User: The target is the bacterial Antitoxin SocA-like Panacea domain-containing protein.

Target sequence: MADAKLGMKAGLARFSMRWTMVEAVDVAAYILTLTGPVTTMKLQKLVFYTQARFLVKNGKPLFRNRIEAWINGPVVPDLFHRHTGMFMIGPGQLAASAGLSDRAREAASAVVRVLGPFSGEQLRQLSHNEKPWQDARHGREPEDRSDQEISIEAMRTFYSSPECANPALR

Starting minibinder sequence: GKVPEWVLELFEVLREVYRKKGKPFTEEEIEEINEAYAKKKGKSEEELEEALRYVRYAHDEAFALEEP

A model of the two together, with the target as the first chain:
């Protein structure tokens, strides 16, 4: 029956898409279901730390979107463009294309549990005290603009190391 | 510290104005929009002061992100 074969292929396509990496916006959308409304600063930092935790716990990145070392901490520019003009973002305000796997949800949930009580400003300060952001600044003054990438390897190296005291990465 | 529902509505008003304006708000614009919306919703001066704190903070954080 053509419908049965089409249904099987559709099921396999959905399964195949679930094996594909998600986008940062999908992570952000899930985080919002856990936190409720947060500032755009706070959302960016929680997405960044979810990537870091997933990388440490699972050995590979959760998303491949570029992360850059902006003046006020790590930012995912692809996500930034999804919240242009927003100051506070609540559940359902970002259009997600995919759901998160159990492991991705676990990483996001752990990050929200540990870091969710902090303000965006506190998370910005936390990121400024960590090597991935600092090293990607390449010695620039704090007020100098930069779009330099924070690499997956820089994140893996620092966030898995004994030097990292970040409670979300234990 | 939960953001009041009427303040979340105010953020949507600000988002709509921003789409037309295309630039960060001045302090005067923030005050005018917040005051007008608070009056529309029957809010006290204490409630307006709370909303201004949320809006100023979120505005500063949002435009701090735009700096490459």
């Amino acid at each position: 029956m053509a419908d049965a074969k089409l249904g099987m292929k559709a099921g396999l396509a959905r399964f195949s898409m679930r094996w594909t990496m998600v986008e940062a916006v999908d992570v952000a959308a899930y985080i919002l279901t856990l936190t409720g409304p947060v500032t755009t600063m706070k959302l960016q930092k929680l997405v960044f730390y979810t990537q870091a935790r997933f990388l440490v716990k699972n050995g590979k990145p959760l998303f491949r979107n570029r992360i850059e070392a902006w003046i006020n901490g790590p930012v995912v520019p692809d996500l930034f463009h999804r919240h242009t003009g927003m100051f506070m973002i609540g559940p359902g305000q970002l259009a997600a294309s995919a759901g998160l796997s159990d492991r991705a949800r676990e990483a996001a949930s752990a990050v929200v549990r540990v870091l969710g009580p902090f303000s965006g400003e506190q998370l910005r300060q936390l990121s400024h005290n960590e090597k991935p952001w600092q090293d990607a600044r390449h010695g620039r003054e704090p007020e100098d603009r930069s779009d330099q990438e924070i690499s997956i390897e820089a994140m893996r190296t620092f966030y898995s190391s004994p030097e990292c005291a970040n409670p979300a990465l234990r | 510290g939960k953001v009041p529902e009427w303040v979340l509505e105010l953020f949507e008003v600000l988002r709509e104005v921003y789409r037309k304006k295309g630039k960060p708000f001045t302090e005067e614009e923030i005050e005018e929009i917040n005051e007008a919306y608070a009056k529309k919703k029957g809010k006290s001066e204490e409630e307006l002061e709370e909303a201004l704190r949320y809006v100023r903070y979120a505005h500063d954080e949002a435009f701090a992100l735009e700096e490459p």

Reply: All structures and binding outcomes here are computational estimates, and none has been measured.

User: How does a mutant with p.Phe25Val and p.Ala58Leu compare with the start?

Reply: It ranks far lower. Binder Phe25 and Ala58 both originally rest against target Phe87, and the mutant has no reliable modelled pose. Shrinking one while enlarging the other may distort the pocket around that ring, though neither change can be blamed alone. The start remains the working design.

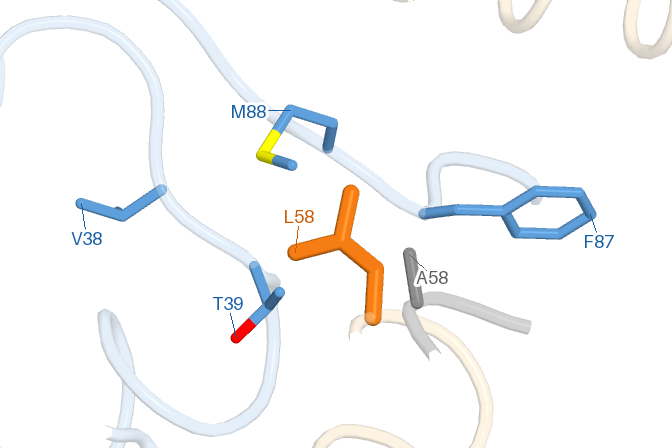
The change p.Ala58Leu is overlaid on the earlier pose near target Thr39 and Phe87, with the old side chain gray, the new one orange and target residues blue. Dashes in these pictures mark polar contacts in a single prediction; only those that persist from model to model count as bonds in the text.

User: What about p.Arg15His with p.Glu67Lys?

Reply: This mutant ranks far higher and becomes the working design. In the binder's first helix, Arg15 lay against target Met86; His15 also reaches Phe87 and Met88 and hydrogen-bonds to their backbone. Its compact polar ring seems well suited to that loop.

In the binder's tail, Lys67 gives up the glutamate's salt bridge and hydrogen bond with target Arg145, instead touching target Ile71 and pairing with its backbone. Binder Pro68 gains backbone bonds to target Ile71 and Ser146, while binder Tyr18 replaces Leu14 against target Phe87. The credit cannot be divided between the changes.

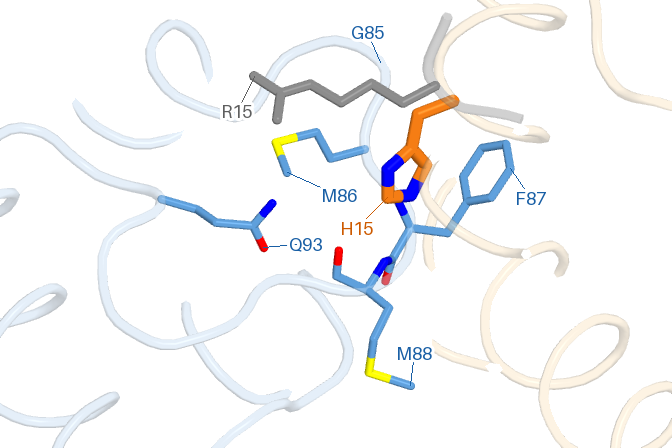
The change p.Arg15His is shown with target Met86, Phe87 and Met88.

User: What does p.Leu65Phe do?

Reply: It ranks much lower than the working design. Leu65, in the binder's third helix, nestles among target Thr40, Met41, Gln44 and Phe80. Phenylalanine keeps Met41 and Phe80 but trades the others for Trp70 and Val75, and the binder's tail loses its backbone bonds to target Ile71 and Ser146. The ring is probably too bulky for leucine's place.

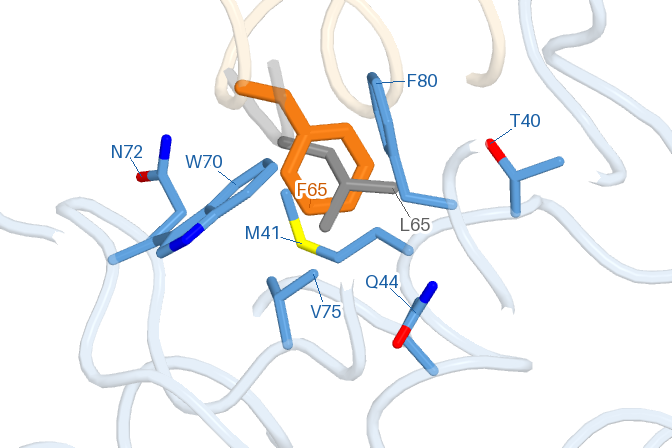
The change p.Leu65Phe appears among target Thr40, Met41, Trp70 and Phe80.

User: And p.His15Tyr?

Reply: That mutant ranks far lower. Tyrosine lies against target Gly85 and Met86, without histidine's bonds to the Phe87 and Met88 backbone. Binder Glu12 also loses its hydrogen bond to target Gln93. An aromatic ring alone appears insufficient; histidine's size and nitrogen positions probably matter.

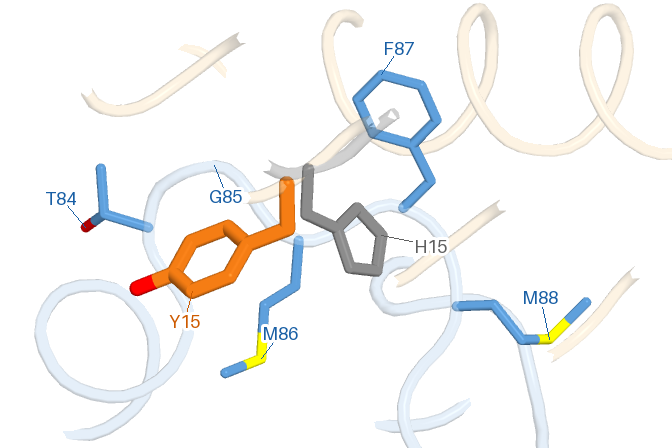
The change p.His15Tyr is drawn beside target residues Thr84 through Met88.

User: How do p.Phe11Arg and p.Ala58Gly fare?

Reply: Together they rank far lower, with no dependable pose. Binder Phe11 covers target Phe87 and Met88, and binder Ala58 touches Phe87. Arginine would bring charge to this greasy patch and glycine could loosen the third helix, so either might be responsible.

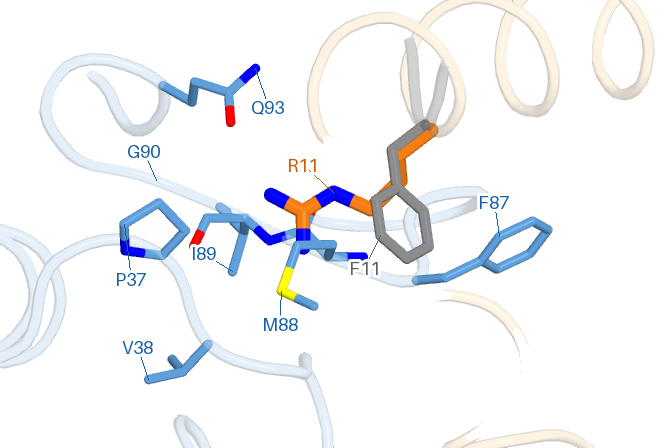
The change p.Phe11Arg is laid onto the earlier pose near target Pro37, Phe87 and Met88.

User: What if p.His15Tyr comes with p.Arg19Lys?

Reply: The pair ranks much lower. Tyr15 again lacks histidine's bonds to the target backbone. Binder Arg19 only grazes target Thr84 and Met86, and lysine makes no lasting contact there. Since tyrosine alone already causes a large drop, it is the likelier cause.

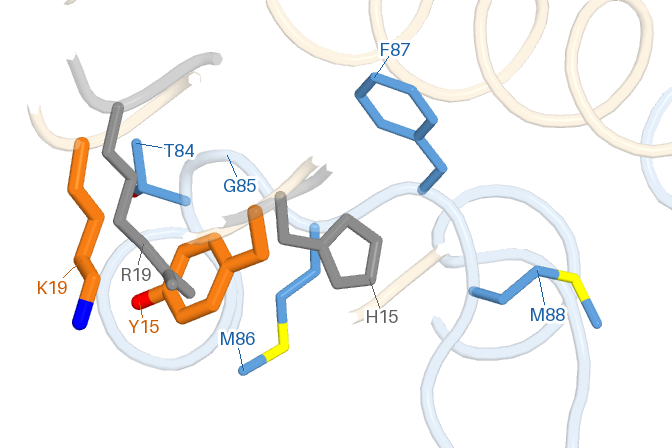
The changes p.His15Tyr and p.Arg19Lys are shown along target residues Thr84 through Met88.

User: Where does p.Val3Lys with p.Tyr18Phe rank?

Reply: Far lower. Binder Val3 brushes target Met88, whereas lysine finds no steady partner. Phe18 keeps tyrosine's contacts with target Gly85 and Phe87, while the distant binder Lys67 lets go of target Ile71. The local contacts do not explain so large a drop.

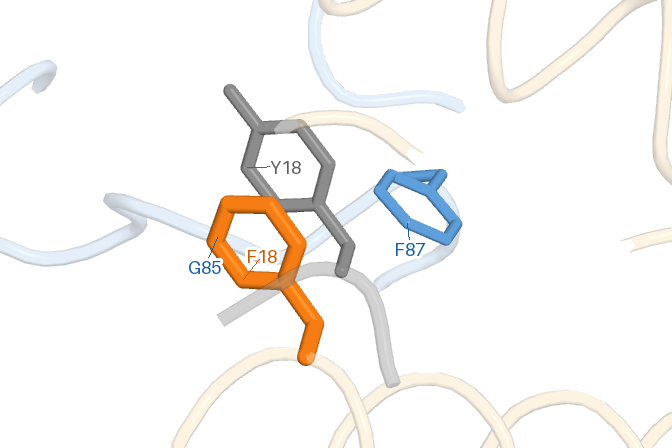
The change p.Tyr18Phe appears next to target Gly85 and Phe87.

User: What happens with p.Tyr57Phe and p.Glu66Pro?

Reply: The mutant ranks far lower and cannot be placed with confidence. Binder Tyr57 touches target Thr39 and hydrogen-bonds to Ser119 and the Glu121 backbone, while binder Glu66 leans on target Phe80. Phenylalanine lacks the hydroxyl for such bonds, and proline may disrupt the end of the helix, but their effects are not separated.

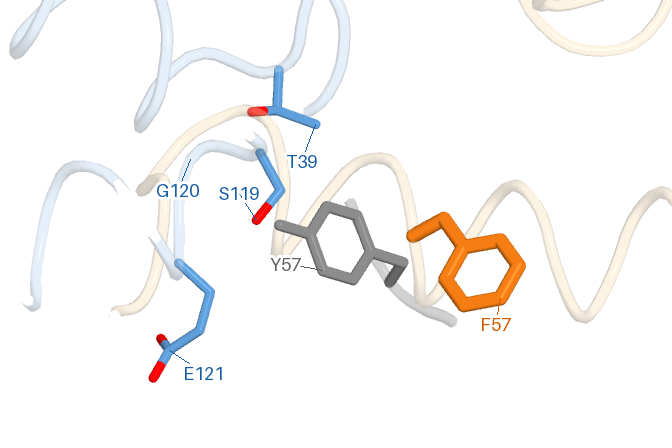
The change p.Tyr57Phe is superimposed on the earlier pose beside target Thr39, Ser119 and Glu121.

User: How about p.Glu66Met?

Reply: It ranks higher and joins the working design. Both side chains lie against target Phe80 from the end of the binder's third helix, so the partner is unchanged. Methionine's flexible, nonpolar chain is plausibly a better neighbour for an aromatic ring than a charged carboxylate.

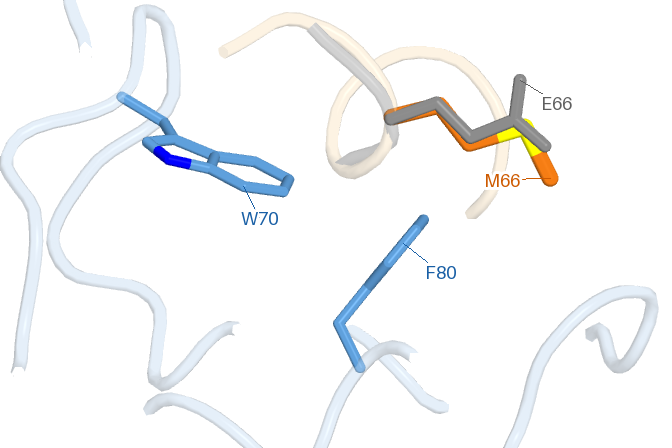
The change p.Glu66Met is drawn with target Trp70 and Phe80.

User: What comes of p.Phe11Trp with p.Ala62Trp?

Reply: A much lower rank, and no trustworthy pose. Binder Phe11 and Ala62 meet target Phe87 from different helices. The tryptophans probably crowd the space that ring needs, although neither is tested alone.

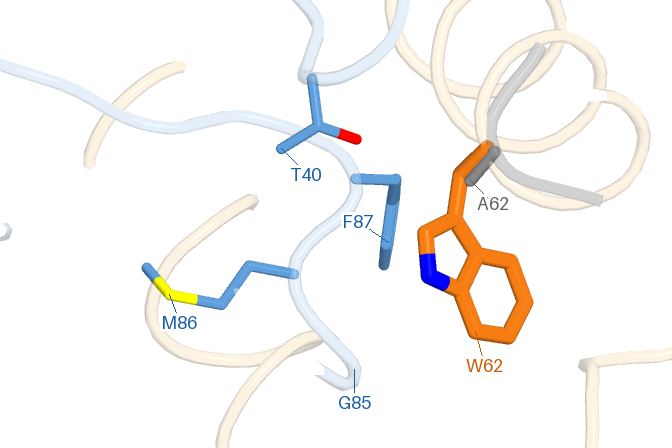
The change p.Ala62Trp is shown near target Thr40, Met86 and Phe87.

User: And p.His15Lys with p.Pro68Trp?

Reply: This pair ranks far lower, leaving the pose uncertain. Lysine may not reproduce histidine's fit along target Met86, Phe87 and Met88. Binder Pro68 rests on target Trp70 and Arg145 and makes backbone bonds to Ile71 and Ser146, an arrangement that bulky tryptophan could upset.

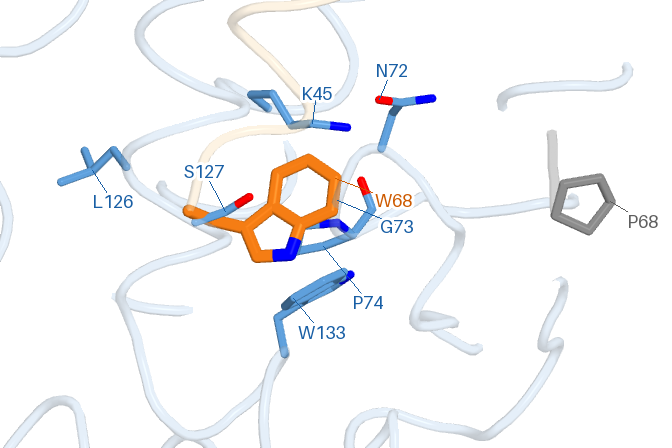
The change p.Pro68Trp is overlaid on the earlier pose near target Lys45, Asn72 and Trp133.

User: How does p.Ala58Met with p.Ala62Leu do?

Reply: It ranks much lower. Both positions still touch target Phe87, but contacts along the binder's first helix shift: Leu8 moves from target Pro37 to Met88, Glu12 moves from target Gln93 to Phe87, and His15 leaves target Met86. The added bulk seems to alter how the binder sits.

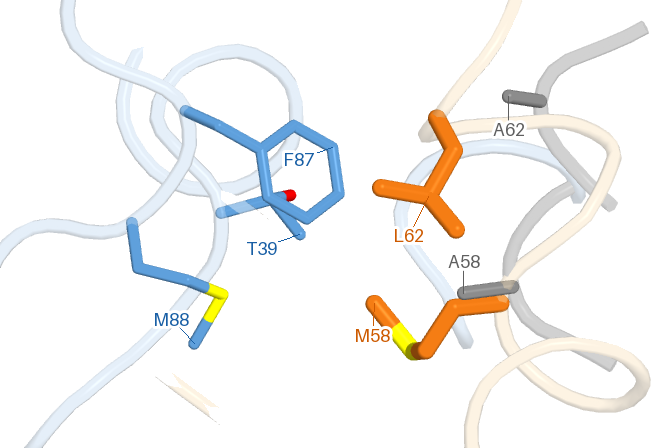
The changes p.Ala58Met and p.Ala62Leu appear with target Thr39, Phe87 and Met88, the old binder laid onto the new pose.

User: What is the effect of p.Leu14Phe?

Reply: The mutant ranks far lower. Binder Leu14 hardly reaches target Phe87, and phenylalanine makes fuller contact. However, binder His15 loses its own contact with that ring and its bonds to the target's Phe87 and Met88 backbone. The new packing apparently costs a more valuable interaction next door.

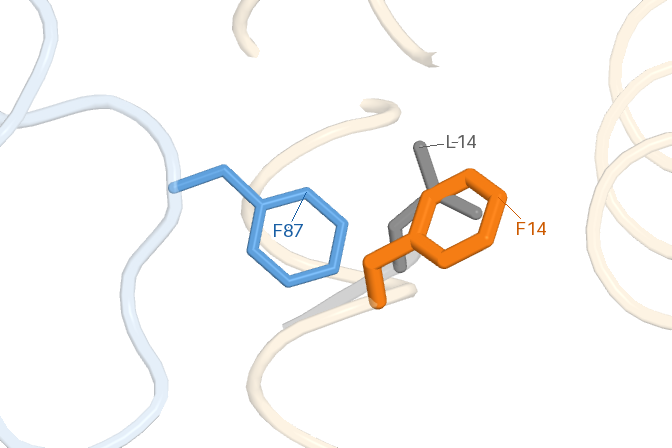
The change p.Leu14Phe is pictured beside target Phe87.

User: What about p.Tyr54Trp with p.Phe63Val?

Reply: This mutant ranks higher, and both changes enter the working design. In the binder's third helix, Tyr54 had no consistent contact, but tryptophan reaches target Met88. Val63 gives up phenylalanine's contact with target Phe87, and binder Tyr57 loses its hydrogen bonds to target Ser119 and Glu121. The larger ring against methionine may outweigh those losses, though neither change is isolated.

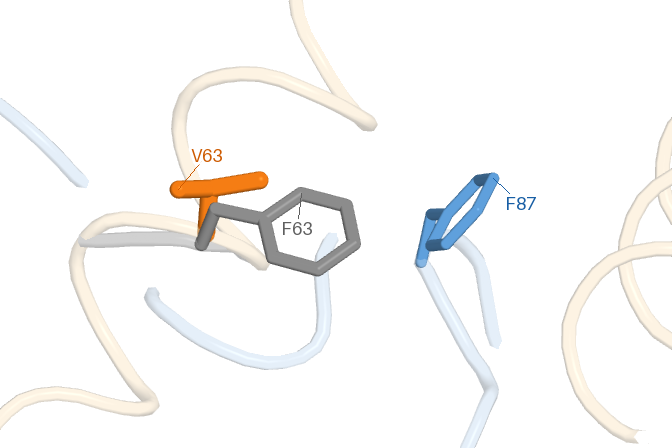
The change p.Phe63Val is shown with target Phe87.

User: How do p.Ala58Met and p.Glu61Tyr compare with that?

Reply: They rank far lower, with no convincing pose. Binder Glu61 fits against target Thr39, Met41 and Gly120, hydrogen-bonding to Thr39 and the Glu121 backbone. Tyrosine is unlikely to mimic that carboxylate, and methionine in place of Ala58 may crowd target Phe87.

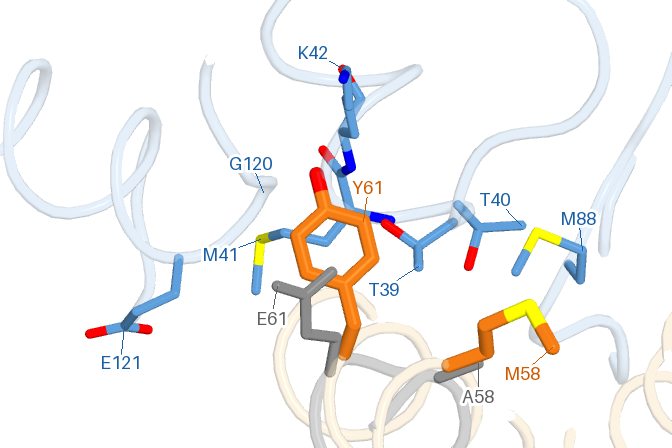
The changes p.Glu61Tyr and p.Ala58Met are laid onto the earlier pose near target Thr39, Met41, Met88 and Glu121.

User: And p.Glu61Leu with p.Ala62Met?

Reply: Again the rank is far lower and the pose unresolved. Leucine's side chain cannot make glutamate's hydrogen bonds, and methionine needs more room than alanine beside target Phe87. Either could account for the result.

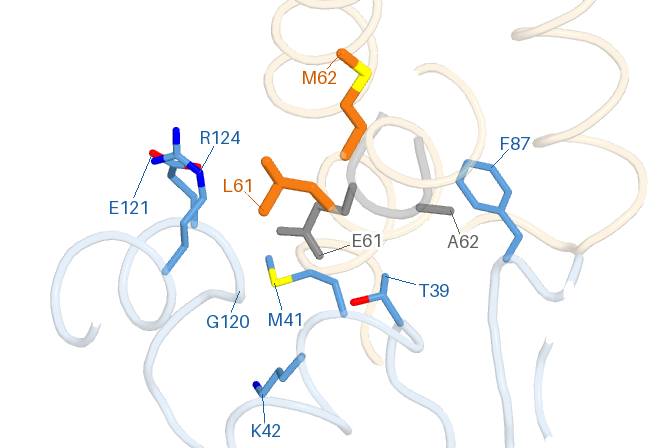
The changes p.Glu61Leu and p.Ala62Met are drawn among target Thr39, Met41, Phe87 and Glu121.

User: Where does p.Phe11Leu with p.His15Arg land?

Reply: It ranks much lower. Leu11 keeps phenylalanine's partners, target Phe87 and Met88. Arg15 lies against target Gly85 and Met86 and bonds to the backbone of Thr84 instead of Phe87 and Met88. This fits a preference for histidine, though the smaller Leu11 may contribute.

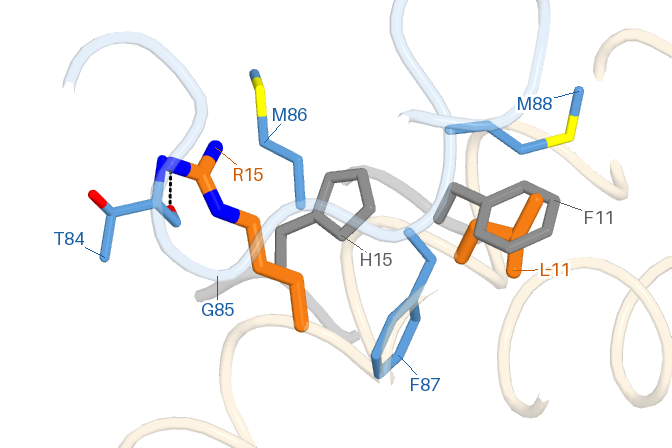
The changes p.His15Arg and p.Phe11Leu appear along target residues Thr84 through Met88.

User: What do p.His15Ile and p.Ala62Val give?

Reply: A mutant that ranks far lower. Ile15 touches target Gly85 and Met86 but has no polar side-chain atoms to replace histidine's bonds. Val62 meets target Phe87, as alanine does, and binder Arg19 gains a bond to the target's Thr84 backbone. Losing histidine is a plausible cause, as is valine's extra bulk.

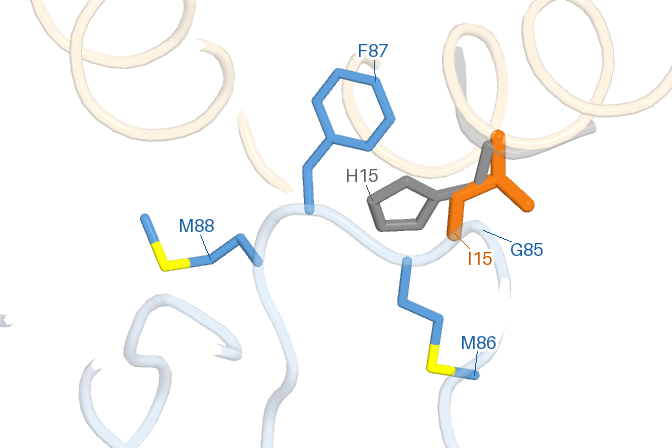
The change p.His15Ile is shown beside target Gly85, Met86, Phe87 and Met88.

User: Which design ranks highest overall?

Reply: The working design carrying p.Arg15His, p.Tyr54Trp, p.Phe63Val, p.Glu66Met and p.Glu67Lys. It ranks far higher than the start, and its interface is predicted with confidence.

Its sequence is: GKVPEWVLELFEVLHEVYRKKGKPFTEEEIEEINEAYAKKKGKSEEELEEALRWVRYAHDEAVALMKP

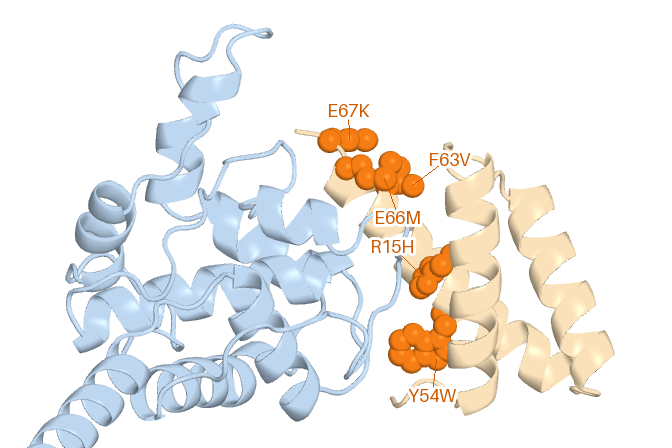
The whole final complex shows the target in pale blue and the binder in pale orange, with side chains that differ from the start as orange spheres.

User: What does this target want from a binder?

Reply: The predictions favor a snug, largely nonpolar pocket around target Phe87, lined by binder Phe11, Tyr18, Phe25 and His59, with small alanines at 58 and 62. They favor histidine at binder position 15, bonding to the target's Phe87 and Met88 backbone, and Trp54 against target Met88, though that is tested only alongside Val63.

Further along the binder, they favor Glu61 hydrogen-bonding to target Thr39 and the Glu121 backbone, leucine at 65 and methionine at 66 against target Phe80, and a tail whose Lys67 and Pro68 pair with the backbone of target Ile71.

The clearest things to avoid in the binder are phenylalanine at 14 or 65 and tyrosine at 15, each of which ranks far lower alone. Enlarging Ala58 or Ala62 and replacing Phe11 or Glu61 also look unfavorable, though that evidence comes only from paired changes.